# Fitting a nanobody to polyhydroxyalkanoic acid synthase

The target, polyhydroxyalkanoic acid synthase from Pseudomonadota (possibly a single domain of it), poses a problem of mixed chemistry. Its site combines helices and loops, with greasy side chains close to charged ones. A binder must cover the nonpolar surface without leaving polar groups buried and unpartnered.

Target sequence: MSRIEILHPHARRPEDVRRLVADIAAKLQERYGVASTADGDDAIRLSGTGIQGRIRMQPGQVQVVAELGLLFSAMKDLVEDEIRRVLREKLG

Starting nanobody: QVQLVESGGGLVQPGRSLRLSCAASGYTIGYSPLAWYRQAPGKQRELVASILGGDLTNYADSVKGRFTISRDNGKNTVYLQMNSLKPEDTAVYYCNVDDGEYWGQGTQVTVSS

Folding the sequences together gives this model.
């Protein structure tokens, strides 16, 4: 089991951030076969077999945490790199 | 009532190919983590290949470039194409679904002259 944590700073406006985070969640859902659900006003939970994640909107940044099961942990670096790429693509 | 049935194993000469199949019943494999493991006599079971989510694949170094994992959700089946087989690939190959939750009974692959 392993854990990914990414803090991604950005200069986006709060109303834009929600929309962009929803886009990020949709891309990750397609990539990793996870389902997304709202987690209060400031986060999205991502859940799938062998991978549990959360995207939290914080002042001036987005935090992504992922808990990886055995098979996803074997690909941890690839998963982390892909998440960082999606964050950069959407948030700058 | 989940069943995984591996097939396609056998005795082959070095350099030849085999394709293993793992058909699932009682479970829709969908985006579930899928893997092939193998266990040679006297050795621990090792991960050979995995396919996750939207076709993210990973391979053991010893099989990279020679083996390919794939799935066909229409047939509810996962495959392992094994090319350029070597004596070191001799093992019982196991299909695994749902990150270790469900296992097949295994299929023997023997690579020998």
């Amino acid at each position: 089991m392993s854990r990914i944590e990414i803090l991604h700073p950005h200069a986006r406006r709060p109303e834009d951030v929600r929309r962009l985070v929803a886009d990020i969640a949709a891309k990750l859902q397609e990539r990793y076969g996870v389902a997304s659900t709202a987690d209060g006003d400031d986060a999205i939970r991502l859940s799938g077999t062998g991978i549990q994640g959360r995207i939290r909107m914080q002042p001036g940044q987005v935090q992504v945490v992922a808990e990886l099961g055995l098979l996803f942990s074997a690909m941890k670096d690839l998963v982390e790199d892909e998440i960082r790429r999606v964050l950069r693509e959407k948030l700058g | 009532q989940v069943q995984l049935v591996e097939s396609g194993g056998g005795l082959v000469q070095p350099g030849r190919s085999l394709r293993l199949s793992c058909a699932a019943s009682g479970y829709t494999i969908g985006y579930s983590p899928l893997a092939w493991y193998r266990q040679a006599p006297g050795k621990q079971r090792e991960l050979v290949a995995s396919i996750l989510g939207g076709d993210l694949t990973n391979y053991a170094d010893s099989v990279k470039g020679r083996f390919t994992i794939s799935r066909d959700n229409g047939k509810n089946t996962v495959y392992l194409q094994m090319n350029s087989l070597k004596p070191e690939d001799t093992a019982v190959y196991y299909c695994n679904v749902d990150d270790g939750e469900y296992w097949g009974q295994g299929t023997q692959v023997t690579v020998s002259s």

Numbering runs sequentially along each chain, with no antibody scheme. Residues belong to the binder unless labelled as the target's, and the CDRs are the nanobody's binding loops. Every structure and outcome here comes from computer prediction, with nothing measured in a laboratory. Each candidate is made from the best design so far, the incumbent, and compared with it.

## The CDR loops and the helical face

Problem: How does the starting design respond to L34Y in CDR1, with G54E and L56I in CDR2?

Solution: Predicted binding is reduced, and the edits are dropped. Originally, L34 grazes target L71, G54 makes a backbone hydrogen bond with target R31, and L56 rests against target R31, Y32 and M75. The candidate has no reliable placement on the target, so its contacts cannot identify the harmful edit.

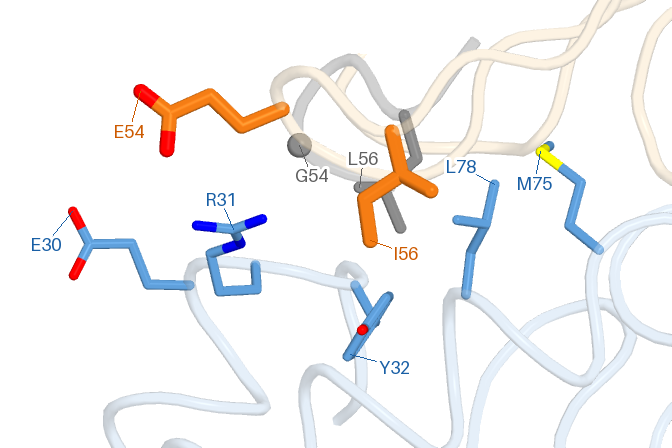
L56I and G54E near target R31, Y32 and M75, with old side chains gray, new ones orange and target residues blue. Each close-up shows one of several predicted models, with close polar atoms joined by dashes; the text goes by what most predictions agree on, which may be fewer bonds.

Problem: What follows from L34F in CDR1 and L52V in CDR2?

Solution: Predicted binding is greatly improved, making this the incumbent. V52 keeps leucine's contacts with target L71, F72 and M75, while F34 still only brushes target L71. Y31 gains a hydrogen bond to the backbone of target E30 and packing on target Y32. S32 meets target T49, and framework L47 loses target L71. The shorter valine may let the loops settle differently, though neither edit is tested alone.

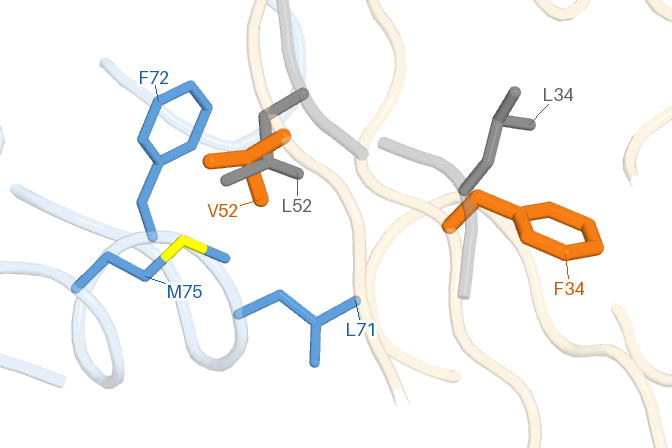
L52V and L34F beside target L71, F72 and M75.

Problem: What happens with Y31W in CDR1 and D99R in CDR3?

Solution: The candidate scores far below the incumbent and cannot be placed confidently. In the incumbent, Y31 bonds to the backbone of target E30 and lies against target Y32 and G33. D99 hydrogen-bonds to the backbone of target L70 and L71. Tryptophan adds bulk and arginine reverses a charge, and either could upset these contacts.

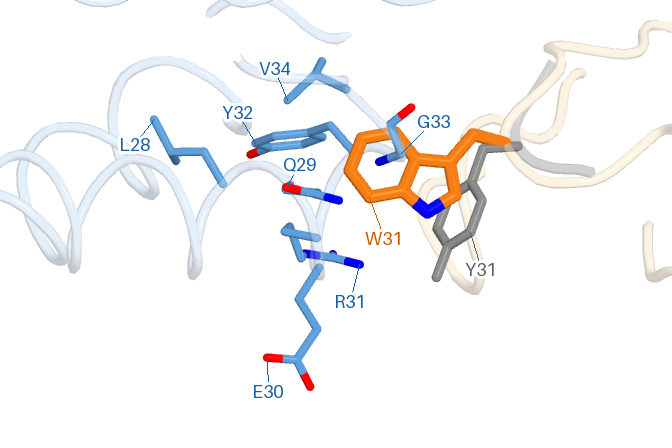
Y31W overlaid on the earlier pose, near target E30, Y32 and G33.

Problem: How do three consecutive CDR2 edits, I51M, V52F and G53E, fare?

Solution: Predicted binding is sharply reduced. Beforehand, V52 sits against target L71, F72 and M75, I51 skims target M75, and G53 skims target R31, Y32 and F72. No dependable pose remains. A large ring and a new carboxylate may crowd this largely nonpolar patch.

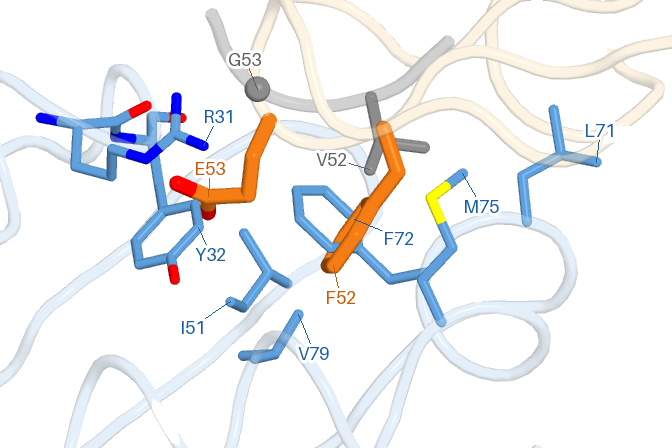
V52F and G53E overlaid on the earlier pose, near target Y32, L71, F72 and M75.

Problem: Where does a candidate with F34L in CDR1 and L56R in CDR2 score?

Solution: Far below the incumbent, with its position on the target uncertain. F34L restores the starting residue at a marginal contact with target L71. L56R replaces a leucine lying against target R31 with another positive charge. Repulsion is plausible, but the two effects are not separated.

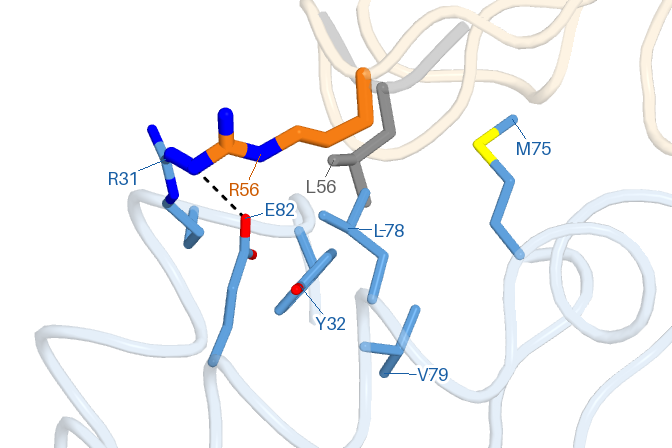
L56R near target R31, Y32, M75 and E82.

Problem: What is the effect of P33T in CDR1 together with G53F in CDR2?

Solution: Predicted binding is much reduced, and no convincing complex emerges. The incumbent's P33 nestles against target T49, L71 and F72, with G53 just reaching target R31, Y32 and F72. Threonine gives up proline's rigid nonpolar ring, while phenylalanine may need more room than glycine leaves.

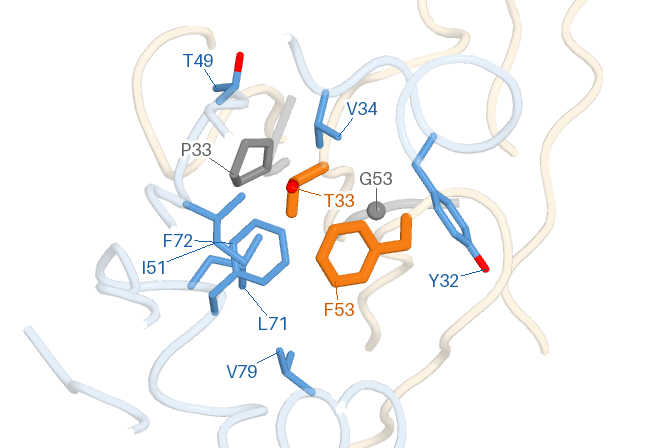
P33T and G53F near target Y32, T49, L71 and F72.

## CDR3 and the target's loops

Problem: What does D99L in CDR3 do alone?

Solution: This edit leaves predicted binding greatly reduced, with no trustworthy pose. D99 lies against target G69 and L70 and hydrogen-bonds to the backbone of target L70 and L71, where a helix begins. Backbone NH groups at a helix start often need an acceptor. Leucine offers none, which probably explains the loss despite the greasy neighbours.

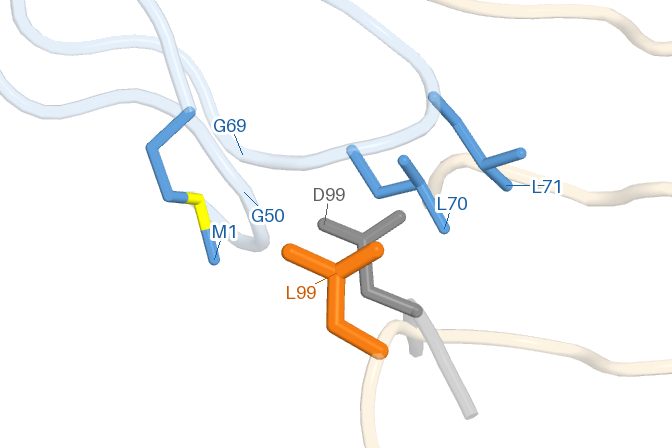
D99L beside target G69, L70 and L71.

Problem: And D99F in CDR3, paired with V52L in CDR2?

Solution: The pair scores well below the incumbent, and the binder's placement is unresolved. V52L returns the starting residue to the patch of target L71, F72 and M75. Phenylalanine cannot reproduce aspartate's hydrogen bonds to the target backbone, making D99F the likelier cause.

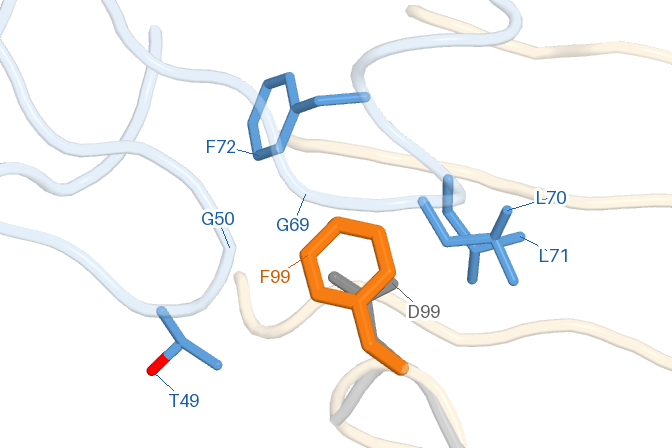
D99F overlaid on the earlier pose, near target G69, L70 and L71.

Problem: How does D98E in CDR3 fare alongside G54S and L56P in CDR2?

Solution: Predicted binding is heavily reduced. In the incumbent, D98 touches target T49, G54 bonds to the backbone of target R31, and L56 leans on that arginine. Proline could distort CDR2, or the longer glutamate could fit poorly. Without a credible pose, the cause stays open.

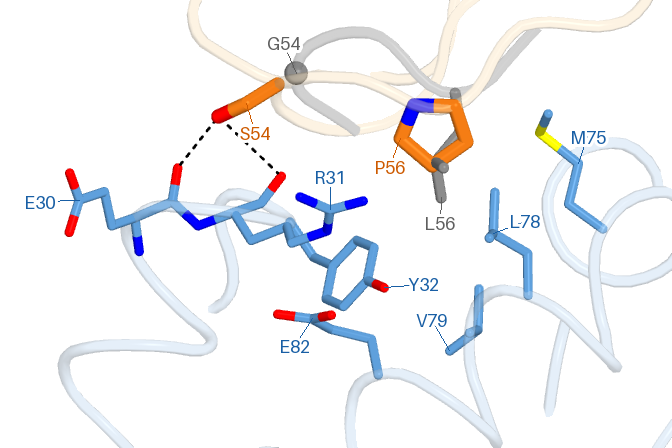
L56P and G54S near target E30, R31 and Y32.

## CDR2 along the helices

Problem: What comes of the single CDR2 edit G54V?

Solution: Predicted binding is improved, and V54 is carried forward. It keeps the backbone hydrogen bond to target R31 and adds side-chain packing on that residue. Arginine has a nonpolar stem, which valine plausibly covers. The gain comes even though Y31 loses its bond to target E30 and its packing on target Y32.

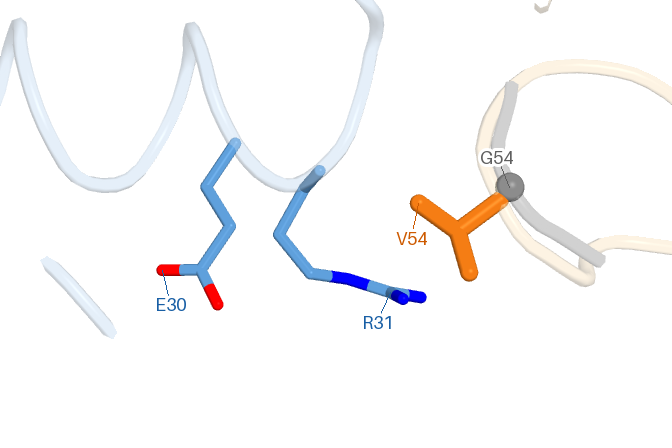
G54V beside target E30 and R31.

Problem: What results from G30E in CDR1 with L56M and N58G in CDR2?

Solution: The candidate scores above the incumbent and replaces it. L56 rests only on target Y32 in the previous design, whereas M56 also reaches target M75, L78 and V79. Flexible methionine seems suited to this nonpolar stretch, though credit cannot be assigned to it alone. G58 retains just a trace of asparagine's contact with target M75, and position 30 has no steady contact before or after. Y31 regains target E30 and Y32 and meets target R31, while S32 loses its packing on target T49.

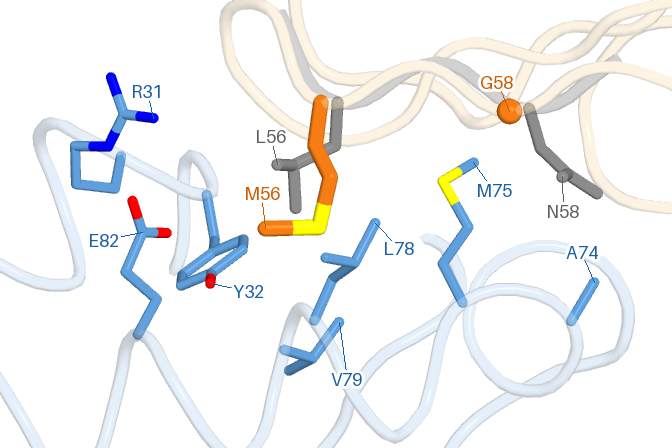
L56M and N58G near target Y32, M75, L78 and V79.

Problem: What happens when CDR2 takes V52G alone?

Solution: Predicted binding is drastically reduced, and the pose becomes uncertain. Glycine removes the side chain that covers target L71, F72 and M75. It probably leaves a gap at this hydrophobic patch and may also loosen the loop.

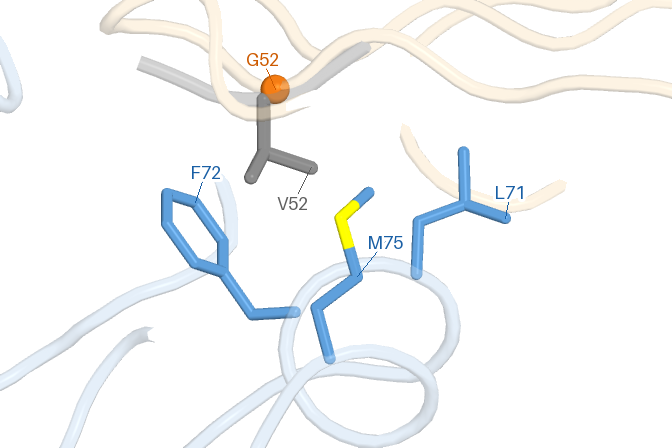
V52G overlaid on the earlier pose, near target L71, F72 and M75.

Problem: How do P33I in CDR1 and G58E in CDR2 compare with the incumbent?

Solution: They score far below it, with no reliable arrangement of the two proteins. Isoleucine is nonpolar but may not reproduce the fit of P33 against target T49, L71 and F72. Glutamate introduces a charge where G58 grazes target M75. Either could be responsible.

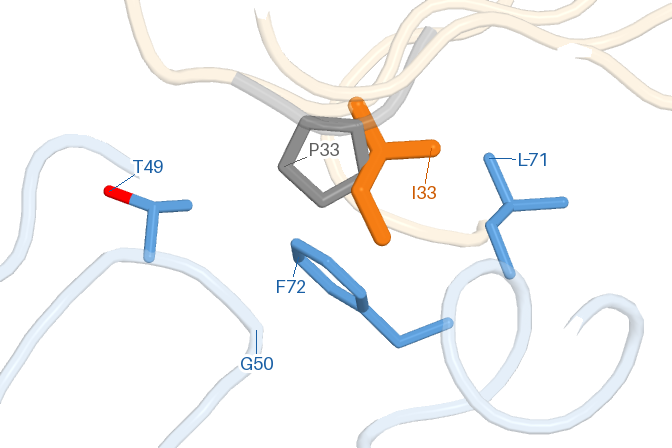
P33I overlaid on the earlier pose, near target T49, L71 and F72.

## CDR1 and its CDR2 neighbours

Problem: What do Y31L and F34M in CDR1 do when combined with S50Y in CDR2?

Solution: Predicted binding is strongly reduced, and no firm pose is found. Y31L removes the ring lying against target R31, Y32 and G33, along with the bond to target E30. F34 only skims target L71, and S50 skims target L71 and M75. Losing one ring or crowding in another could explain the result.

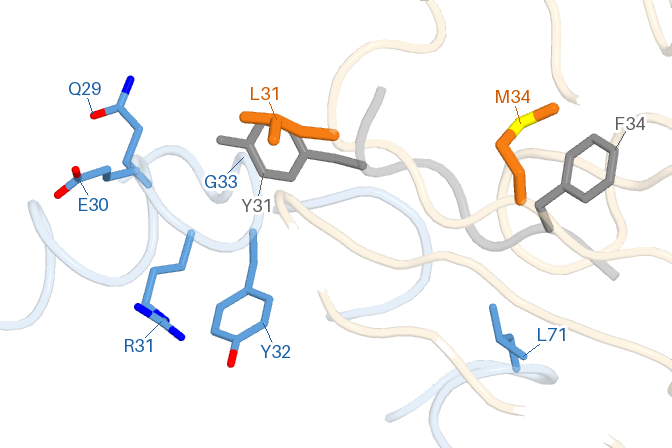
Y31L and F34M near target R31, Y32, G33 and L71.

Problem: Where do S32A in CDR1 and G53P in CDR2 leave the design?

Solution: It scores far below the incumbent. A32, like serine, hardly reaches target T49, while P53 turns glycine's glancing contacts with target Y32 and F72 into real packing. However, D55 loses a salt bridge to target R31, and Y31 loses both its packing there and its bond to target E30. Proline may reshape CDR2 at their expense.

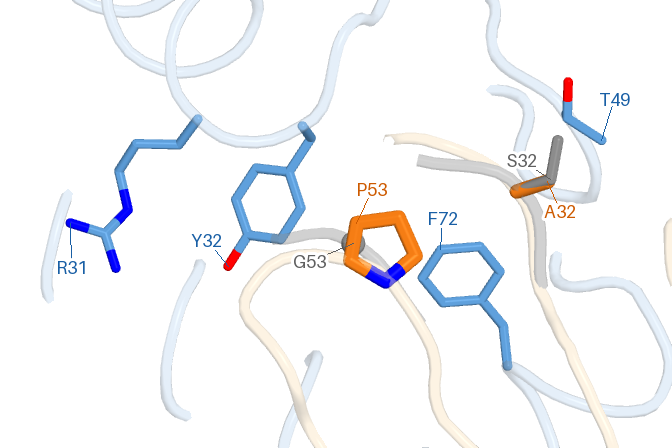
G53P and S32A near target R31, Y32, T49 and F72.

Problem: What is the outcome of Y31F and F34S, both in CDR1?

Solution: Predicted binding is improved, and both edits enter the incumbent. F31 stays against target Y32 and G33 but gives up tyrosine's bond to target E30 and its contact with target R31. S34 is as marginal to target L71 as phenylalanine is. The contacts do not explain the gain, though they suggest that the hydroxyl at 31 is dispensable.

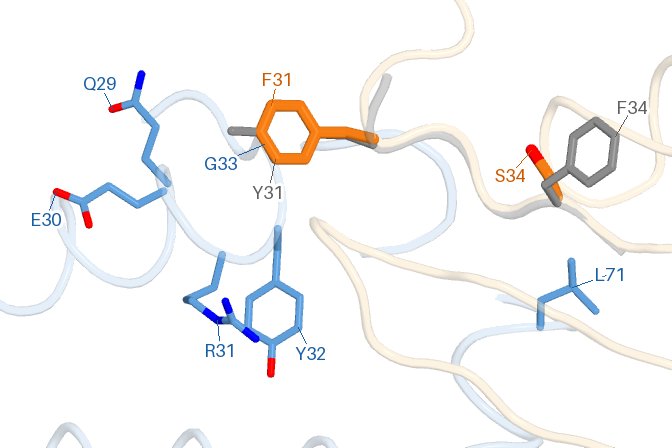
Y31F and F34S near target E30, Y32, G33 and L71.

Problem: What if F31Y in CDR1 and V52L in CDR2 restore two starting residues?

Solution: The candidate scores below the incumbent. Y31 recovers its bond to target E30 and adds packing on target E30 and R31. L52 touches target L71, F72 and M75 just as valine does, and D99 picks up target G50. The added contacts do not account for the decline, which may reflect a subtler difference in fit.

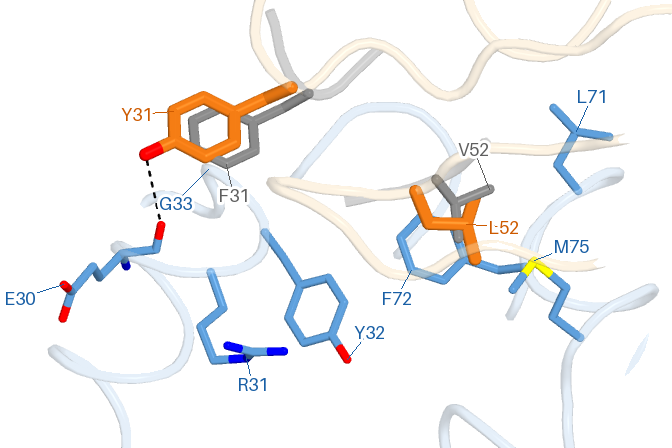
F31Y and V52L near target E30, Y32, L71, F72 and M75.

Problem: How does CDR2 respond to I51L and G58D?

Solution: Predicted binding is greatly reduced. L51 loses isoleucine's faint contact with target M75, D58 presses on that methionine where glycine only grazes it, and D99 gains target G69. A carboxylate against nonpolar surface may pay for shedding water without gaining a partner, although I51L could also contribute.

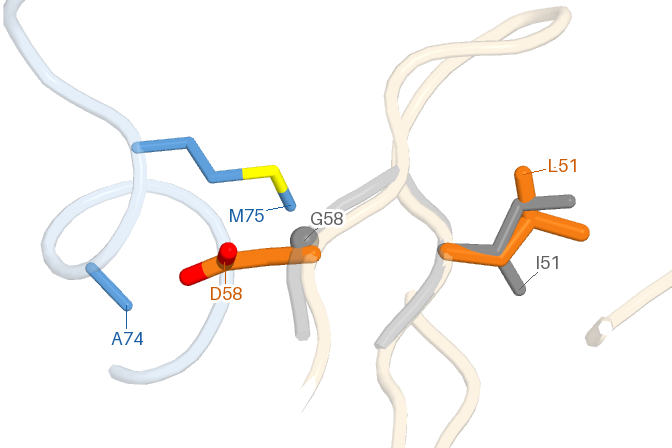
G58D and I51L beside target A74 and M75.

## The whole interface

The best design is the candidate that introduces Y31F and F34S. Relative to the start, it carries G30E, Y31F, L34S, L52V, G54V, L56M and N58G. Its predicted binding is greatly improved, and its interface is modelled with confidence.

Final sequence: QVQLVESGGGLVQPGRSLRLSCAASGYTIEFSPSAWYRQAPGKQRELVASIVGVDMTGYADSVKGRFTISRDNGKNTVYLQMNSLKPEDTAVYYCNVDDGEYWGQGTQVTVSS

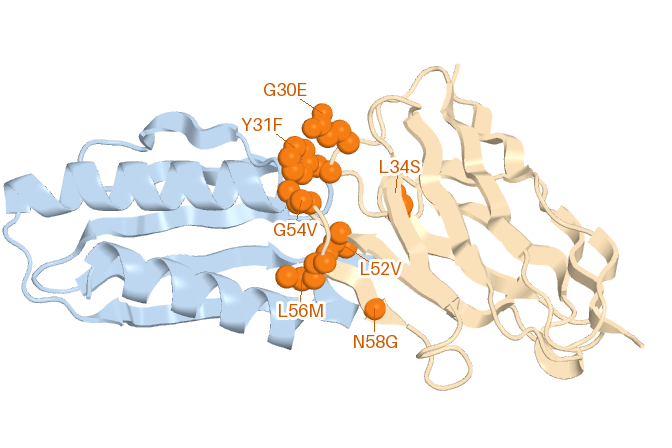
The final complex, with the target pale blue, the binder pale orange and side chains that differ from the start as orange spheres.

The predictions favor compact nonpolar side chains over target L71, F72 and M75: proline at 33 and valine at 52, with A35 and L47 also covering target L71. Beside these, they favor methionine at 56 across target Y32, M75, L78 and V79, and an aromatic ring, preferably phenylalanine, at 31 against target Y32 and G33.

The favored polar contacts are D99 bonding to the backbone of target L70 and L71, and D55 forming a salt bridge with target R31. Valine at 54 adds packing on that arginine while keeping its backbone bond.

The clearest things to avoid are a nonpolar residue at 99 and glycine at 52. Evidence from combined edits also argues against replacing P33 or G53, placing arginine or proline at 56, and putting an acid at 58 beside target M75.